Editing a nanobody against ribosomal protein uL23

The target was uL23, a protein of the large ribosomal subunit, from a Candidatus Aenigmatarchaeota archaeon. The site spanned its N-terminal loop and the neighbouring helices and strands.

Target sequence: MDPFGTLRFVLMTEKAVQMIEAQNKLVFIVNRRSDKEEIKRAIEQAFQSSVKRVNTMIDESGRKKAFVKFREPGQAGEIAIRLGII

Starting nanobody: QVQLVESGGGSVQAGGSLRLSCAASGSILSILDVGWYRQAPGKQRELVAAITSGGRTDYADFVKGRFTISRDNAKNTVYLQMNSLKPEDTAVYYCKASELRLAPYLRYEDYWGQGTQVTVSS

Modelled complex:
Amino acid sequence: MDPFGTLRFVLMTEKAVQMIEAQNKLVFIVNRRSDKEEIKRAIEQAFQSSVKRVNTMIDESGRKKAFVKFREPGQAGEIAIRLGII
Amino acid sequence: QVQLVESGGGSVQAGGSLRLSCAASGSILSILDVGWYRQAPGKQRELVAAITSGGRTDYADFVKGRFTISRDNAKNTVYLQMNSLKPEDTAVYYCKASELRLAPYLRYEDYWGQGTQVTVSS
């Protein structure tokens, strides 16, 4: 796993996957040192998408989760298909 | 595919400075995460400094403000300015670029240069 890259991987837990269609969100594990603006930019660049907002939290294991809501309806689902999640 | 060419290595006396360059072909460095690594004989390769596509920089603790990583997007080049060099900085320095790939799954694909020797004598 790349220690300095912004995006590390997509979380595919049952709850994270449910958010894709229900809330138009994807959940990423990101670099702990990345702020919301860097995460937004990285997602928009990687997926050629428009991000409405990013919320972050640090879990008990010390990983930073990023909850990324997309501006265009259905965008999270479209990206999830591209990533092979659904 | 990304090809990286390091330059700027050489021999200097302790306290001296060098500027390493990592030039890329086959992709645009501004959209990649780029890092400088070094490997001294008998030691594992270690991160020295990194710059993300968004411009965030990270430095190893041993750098202590002596080195600065920067990117010149017009020249598709990443630099490592090394000041106040010490004999313990003697190593082969490698440039690494990491490209985020989406398919078949999200991953970073790493590309390495061949390295440039830095020798610091007292």

All structures and outcomes here were computed, and none was measured. Residues are numbered sequentially along each chain, not by an antibody scheme. Each trial edited the working design, the best nanobody so far, and its edits were dropped unless they improved on it.

Trial 1. We began with I31R+L100F+Y108V. In CDR1, Ile31 grazed the target's Gln45. In CDR3, Leu100 rested on target Leu7, while Tyr108 lay against Gly5 and Leu7 and hydrogen-bonded to the Leu7 backbone. The variant underperformed in silico and had no reliable pose. Valine lacks tyrosine's ring and hydroxyl, which may have mattered.

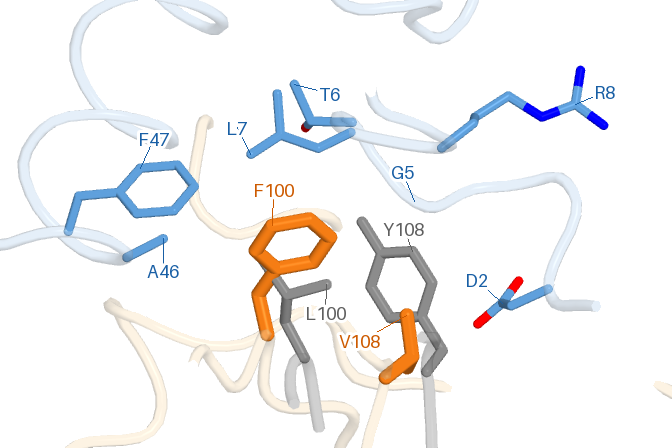
Y108V and L100F near target Gly5, Leu7 and Phe47, with old side chains gray, new ones orange and target residues blue. The close-ups each come from a single predicted structure, whose polar contacts are dashed; the text goes by what most predictions agree on, which may be fewer bonds.

Trial 2. Next came D33W+G35K+S98Y. In CDR1, Asp33 packed against the target's Phe4 and Gly35 brushed it; Ser98 in CDR3 had no lasting contact. Computed binding went down, and the binder's placement was uncertain. Larger side chains may have crowded Phe4.

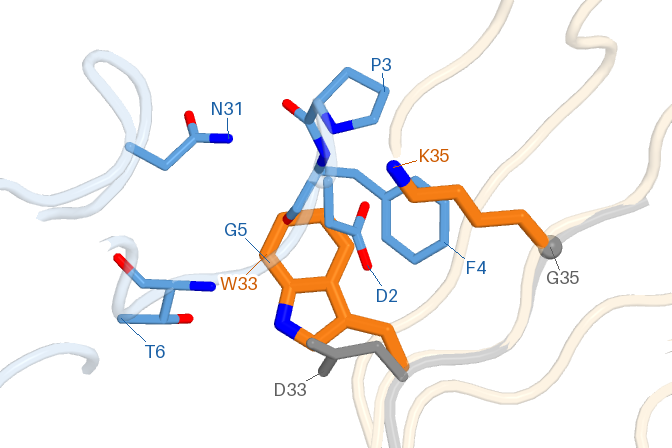
D33W and G35K, overlaid on the working design's pose, near target Pro3, Phe4 and Gly5.

Trial 3. D33N+S98F revisited Asp33, beside target Phe4, and the unengaged Ser98. The pair was predicted to destabilize the complex, leaving no trustworthy pose. Asparagine is about aspartate's size, so bulk at position 33 could not explain this; the lost charge or the new ring might.

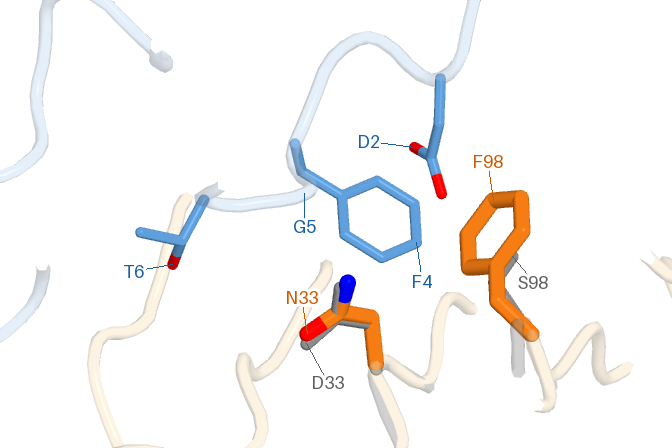
D33N and S98F, overlaid on the working design's pose, near target Asp2 and Phe4.

Trial 4. G35S+G54R+L106R changed Gly35, which skimmed target Phe4, Gly54 in CDR2, which skimmed Arg41, and Leu106 in CDR3, which packed on Phe9. These edits were expected to hurt, and the pose was unresolved. Plausibly, one new arginine faced a like charge and the other a hydrophobic patch.

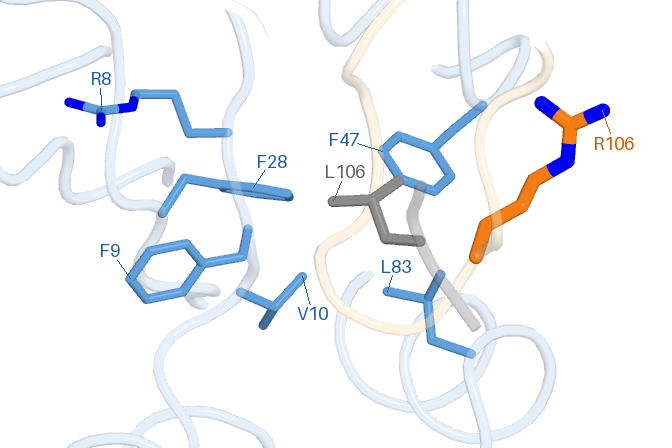
L106R, overlaid on the working design's pose, near target Phe9, Phe28 and Leu83.

Trial 5. In V34T+Y108T, CDR1's Val34 had only marginal contact with target Phe4, whereas Tyr108 covered Gly5 and Leu7. The combination was predicted to diminish binding, with no dependable pose. Threonine has a hydroxyl, but probably lacked the reach to replace tyrosine's.

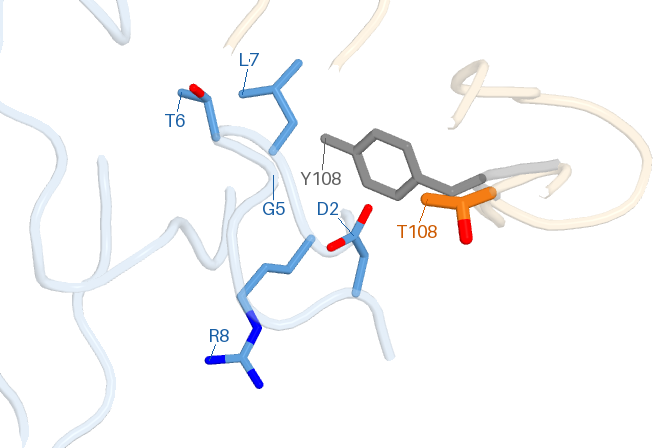
Y108T, overlaid on the working design's pose, near target Gly5 and Leu7.

Trial 6. L102F+Y108L replaced two CDR3 residues: Leu102, against target Phe47, and Tyr108, against Gly5 and Leu7. Computed binding fell, and no clear pose emerged. Both replacements were hydrophobic, so greasiness alone was apparently insufficient; shape or tyrosine's hydrogen bond may have counted.

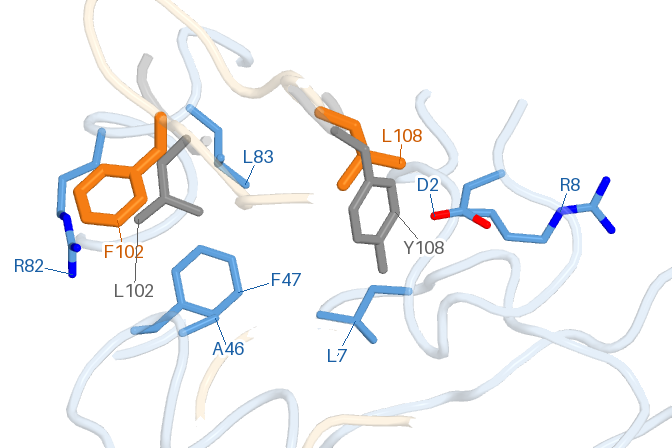
L102F and Y108L, overlaid on the working design's pose, near target Leu7, Phe47 and Leu83.

Trial 7. D33G+L106G removed the side chains that met target Phe4 and Phe9, respectively. This variant underperformed in silico and could not be placed with confidence. Glycine offers little packing surface and loosens loops, and either effect could have contributed.

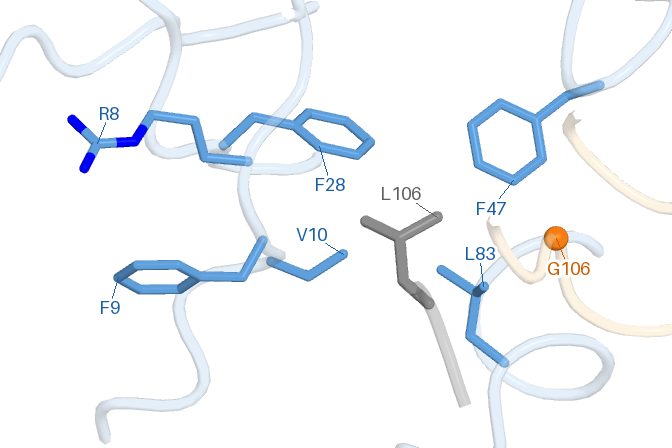
L106G, overlaid on the working design's pose, near target Phe9 and Phe28.

Trial 8. G54R+S98D+Y108S altered Gly54, at the edge of target Arg41, the contact-free Ser98, and Tyr108 on the N-terminal loop. The set was predicted to destabilize the complex, and its pose was doubtful. Arginine at 54 and a smaller residue at 108 were both repeat suspects, though neither was isolated.

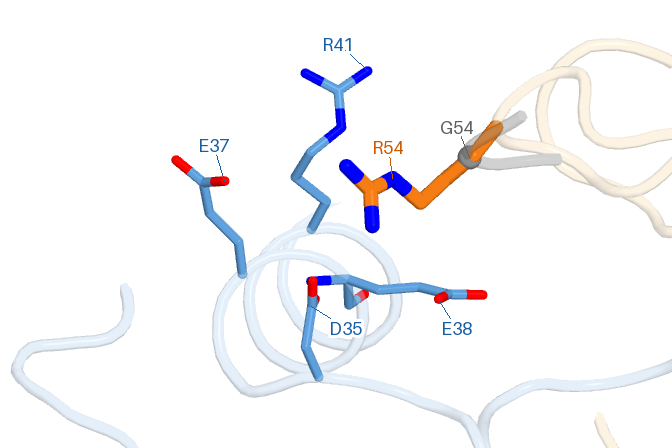
G54R near target Glu37, Glu38 and Arg41.

Trial 9. L102I+L106M exchanged the CDR3 leucines that touched target Phe47 and Phe9. Computed binding went up, and this became the working design. Ile102 stayed on Phe47, while Met106 reached the target's Leu7, Arg8, Phe9, Phe28 and Leu83. Methionine's long, flexible chain probably fitted this largely hydrophobic patch better, although the two edits shared the credit.

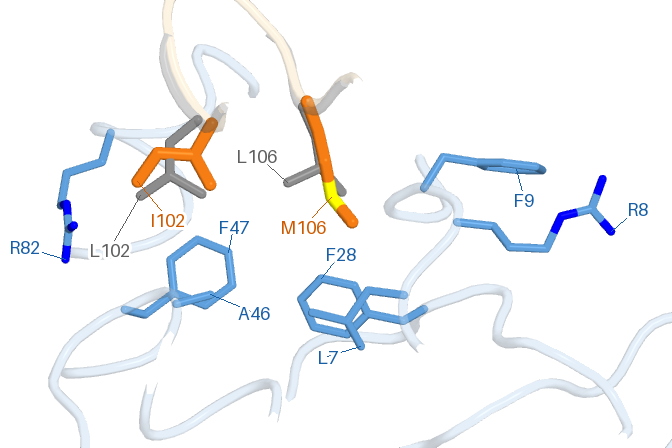
L106M and L102I near target Leu7, Phe9, Phe28 and Phe47.

Trial 10. S53P+D58P turned to CDR2, where Ser53 brushed target Gln45 and Asp58 formed a salt bridge with Arg33. The pair was predicted to diminish binding sharply. Pro53 still only brushed Gln45, Pro58 hardly met Phe4, and framework Leu47 newly packed on Phe4. The salt bridge was lost with little in return, and the prolines may also have strained the backbone.

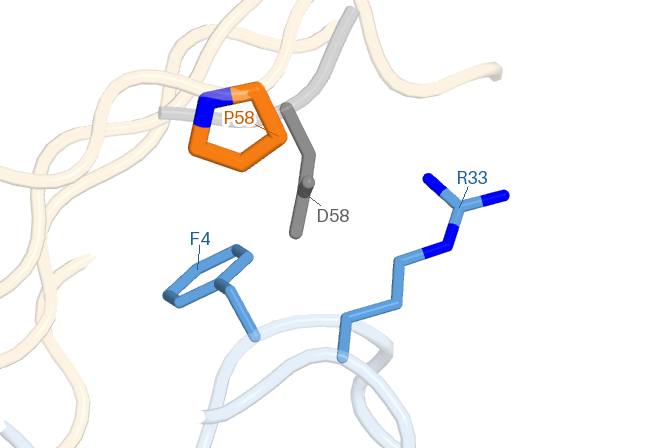
D58P near target Phe4 and Arg33.

Trial 11. We came to R56N+I102V+M106F. Arg56 in CDR2 made a salt bridge with target Glu38, packed against it and Arg33, and hydrogen-bonded to the Phe4 backbone. Ile102 touched Phe47, and Met106 filled the patch around Phe9. Computed binding dropped steeply, with no credible pose. Asparagine could not keep the salt bridge, and a rigid ring may have fitted poorly where methionine bent.

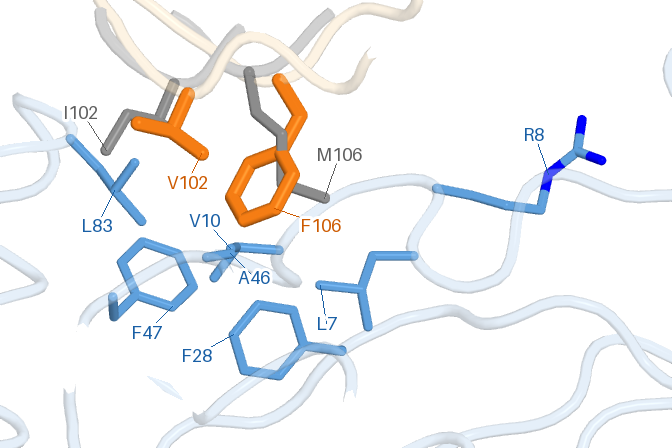
M106F and I102V near target Leu7, Phe28, Phe47 and Leu83.

Trial 12. S53Y+R56E changed Ser53, lightly touching target Gln45, and Arg56, paired with Glu38. The edits were expected to hurt badly, and the pose was indeterminate. Reversing the charge opposite Glu38 likely turned attraction into repulsion, which left the tyrosine's own effect unknown.

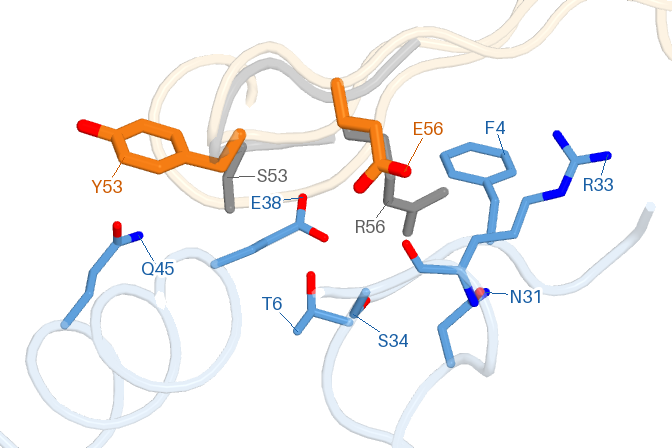
R56E and S53Y, overlaid on the working design's pose, near target Arg33, Glu38 and Gln45.

Trial 13. S53Y+G54P+D58Y also lay within CDR2. Ser53 grazed target Gln45, the Gly54 backbone now hydrogen-bonded to Arg41, and Asp58 paired with Arg33. The variant outperformed the working design in silico by a wide margin and replaced it. Tyr53 packed on the target's Ala42 and Gln45, hydrogen-bonding to the Ala42 backbone and, through its own backbone, to Gln45. Pro54 settled against Glu38 and Ala42, and Tyr58 against Pro3. Elsewhere in the binder, Ser30 gained a backbone hydrogen bond to Gln45, Asp33 bonded to the Gly5 backbone, and Leu47 met Pro3. Thr52 lost its hydrogen bond to Glu38, and Arg56 let go of Phe4 and Arg33. The new contacts apparently outweighed these losses and that of the Asp58 salt bridge, though no edit could be singled out.

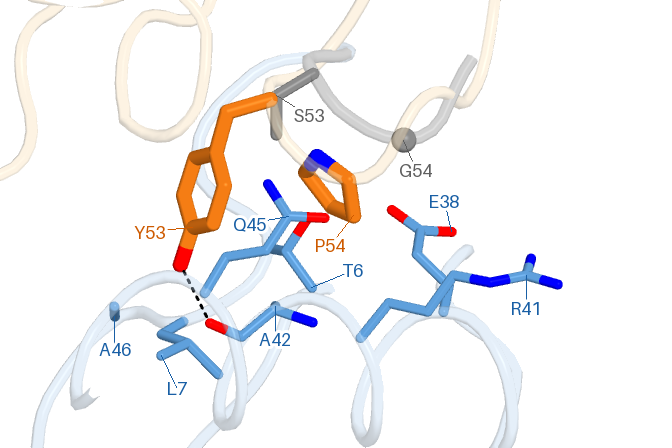
G54P and S53Y near target Glu38, Arg41, Ala42 and Gln45.

Trial 14. R56H+K96L replaced Arg56, still salt-bridged to target Glu38, and CDR3's Lys96, now barely in contact with Phe4. The pair was predicted to destabilize the complex severely, and no firm pose was found. Shorter and mostly neutral, histidine probably could not sustain the salt bridge.

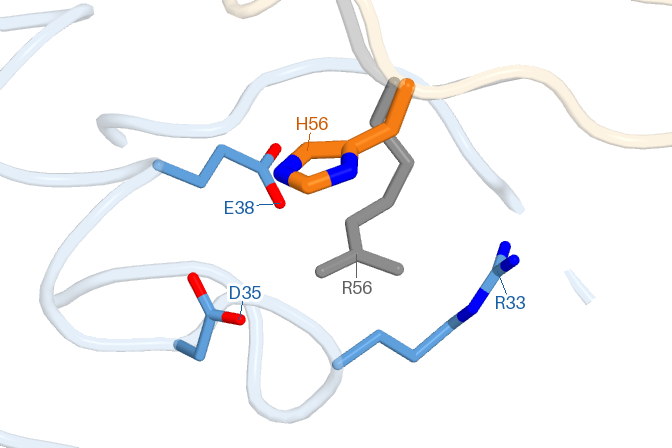
R56H, overlaid on the working design's pose, near target Arg33, Asp35 and Glu38.

Trial 15. P54R+M106L+Y108S changed Pro54, against target Glu38 and Ala42, Met106, in the Phe9 patch, and Tyr108, over Gly5 and Leu7. Computed binding went far down, with the placement uncertain. Leucine had made narrower contact at 106 before, and the other edits likely cost packing too.

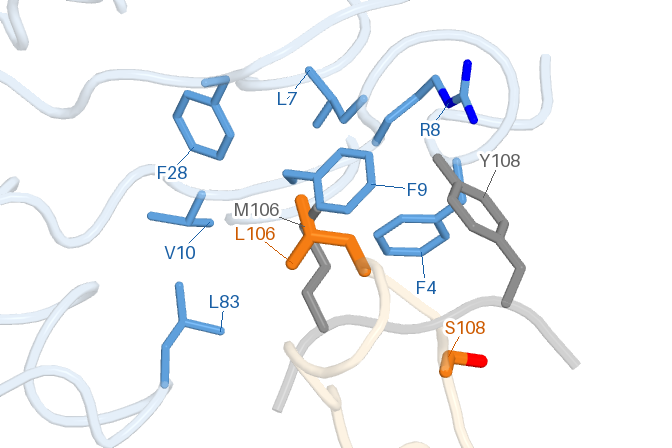
M106L and Y108S near target Leu7, Phe9, Phe28 and Leu83.

Trial 16. I102S+Y105W concerned CDR3, where Ile102 now contacted target Phe47, Arg82 and Leu83, and Tyr105 just reached Leu83. The variant underperformed heavily in silico and lacked a convincing pose. Small, polar serine probably left that surface uncovered, though tryptophan's bulk could also have interfered.

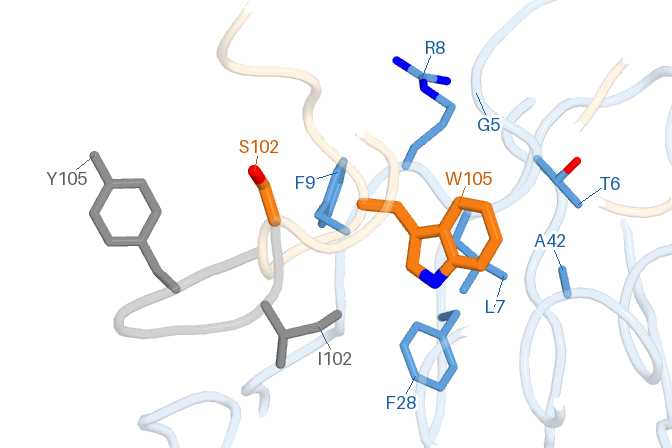
I102S and Y105W, overlaid on the working design's pose, near target Leu7, Phe9 and Phe28.

Trial 17. Y53S+P54G+Y108T restored the original residues where Tyr53 and Pro54 met the target helix around Ala42, and replaced Tyr108 beside Leu7. The edits were predicted to diminish binding greatly, leaving the pose unsettled. Weakening two separate contact areas at once was the likely cause.

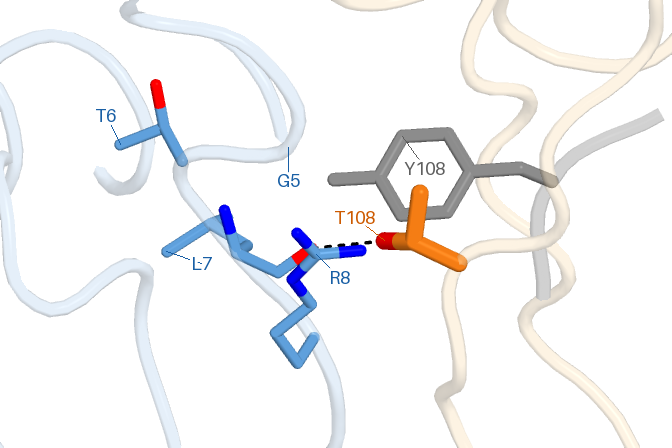
Y108T near target Gly5, Thr6 and Leu7.

The best design overall came from trial 13 and carried S53Y+G54P+D58Y+L102I+L106M. It far outperformed the starting nanobody in silico, and its interface was predicted with confidence.

Final nanobody: QVQLVESGGGSVQAGGSLRLSCAASGSILSILDVGWYRQAPGKQRELVAAITYPGRTYYADFVKGRFTISRDNAKNTVYLQMNSLKPEDTAVYYCKASELRIAPYMRYEDYWGQGTQVTVSS

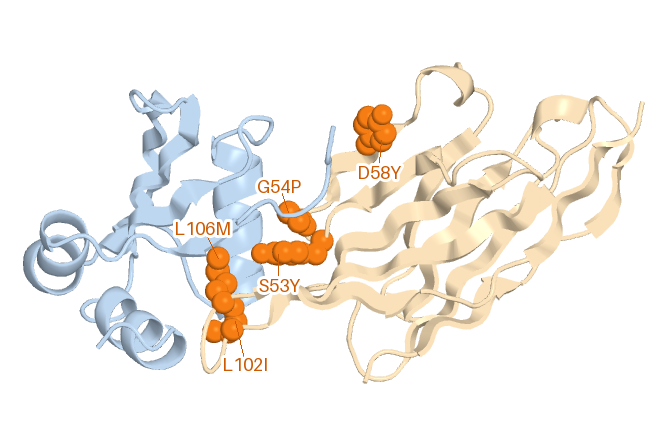
The final complex, with the target pale blue, the binder pale orange and side chains that differ from the start as orange spheres.

So what did this target want? Because edits always came in groups, these preferences are inferences. Along its N-terminal loop, the predictions favored enclosing Phe4 with the binder's Asp33, Tyr37, Leu47 and Ala50, and covering Pro3 with Tyr58. They also favored Tyr108, with its ring on Gly5 and Leu7 and its hydrogen bond to the Leu7 backbone. On the target's hydrophobic patch, they favored flexible methionine at binder position 106, near Phe9 and Phe28, and branched isoleucine at 102, near Phe47. Against the target helix, they favored tyrosine at 53, compact proline at 54 and positively charged arginine at 56, opposite Glu38.

The predictions argued against replacing Asp33, Arg56 or Tyr108, since every variant that did so fared worse. They also disfavored arginine at 54, a small polar residue at 102, and a charge, a ring or glycine at 106.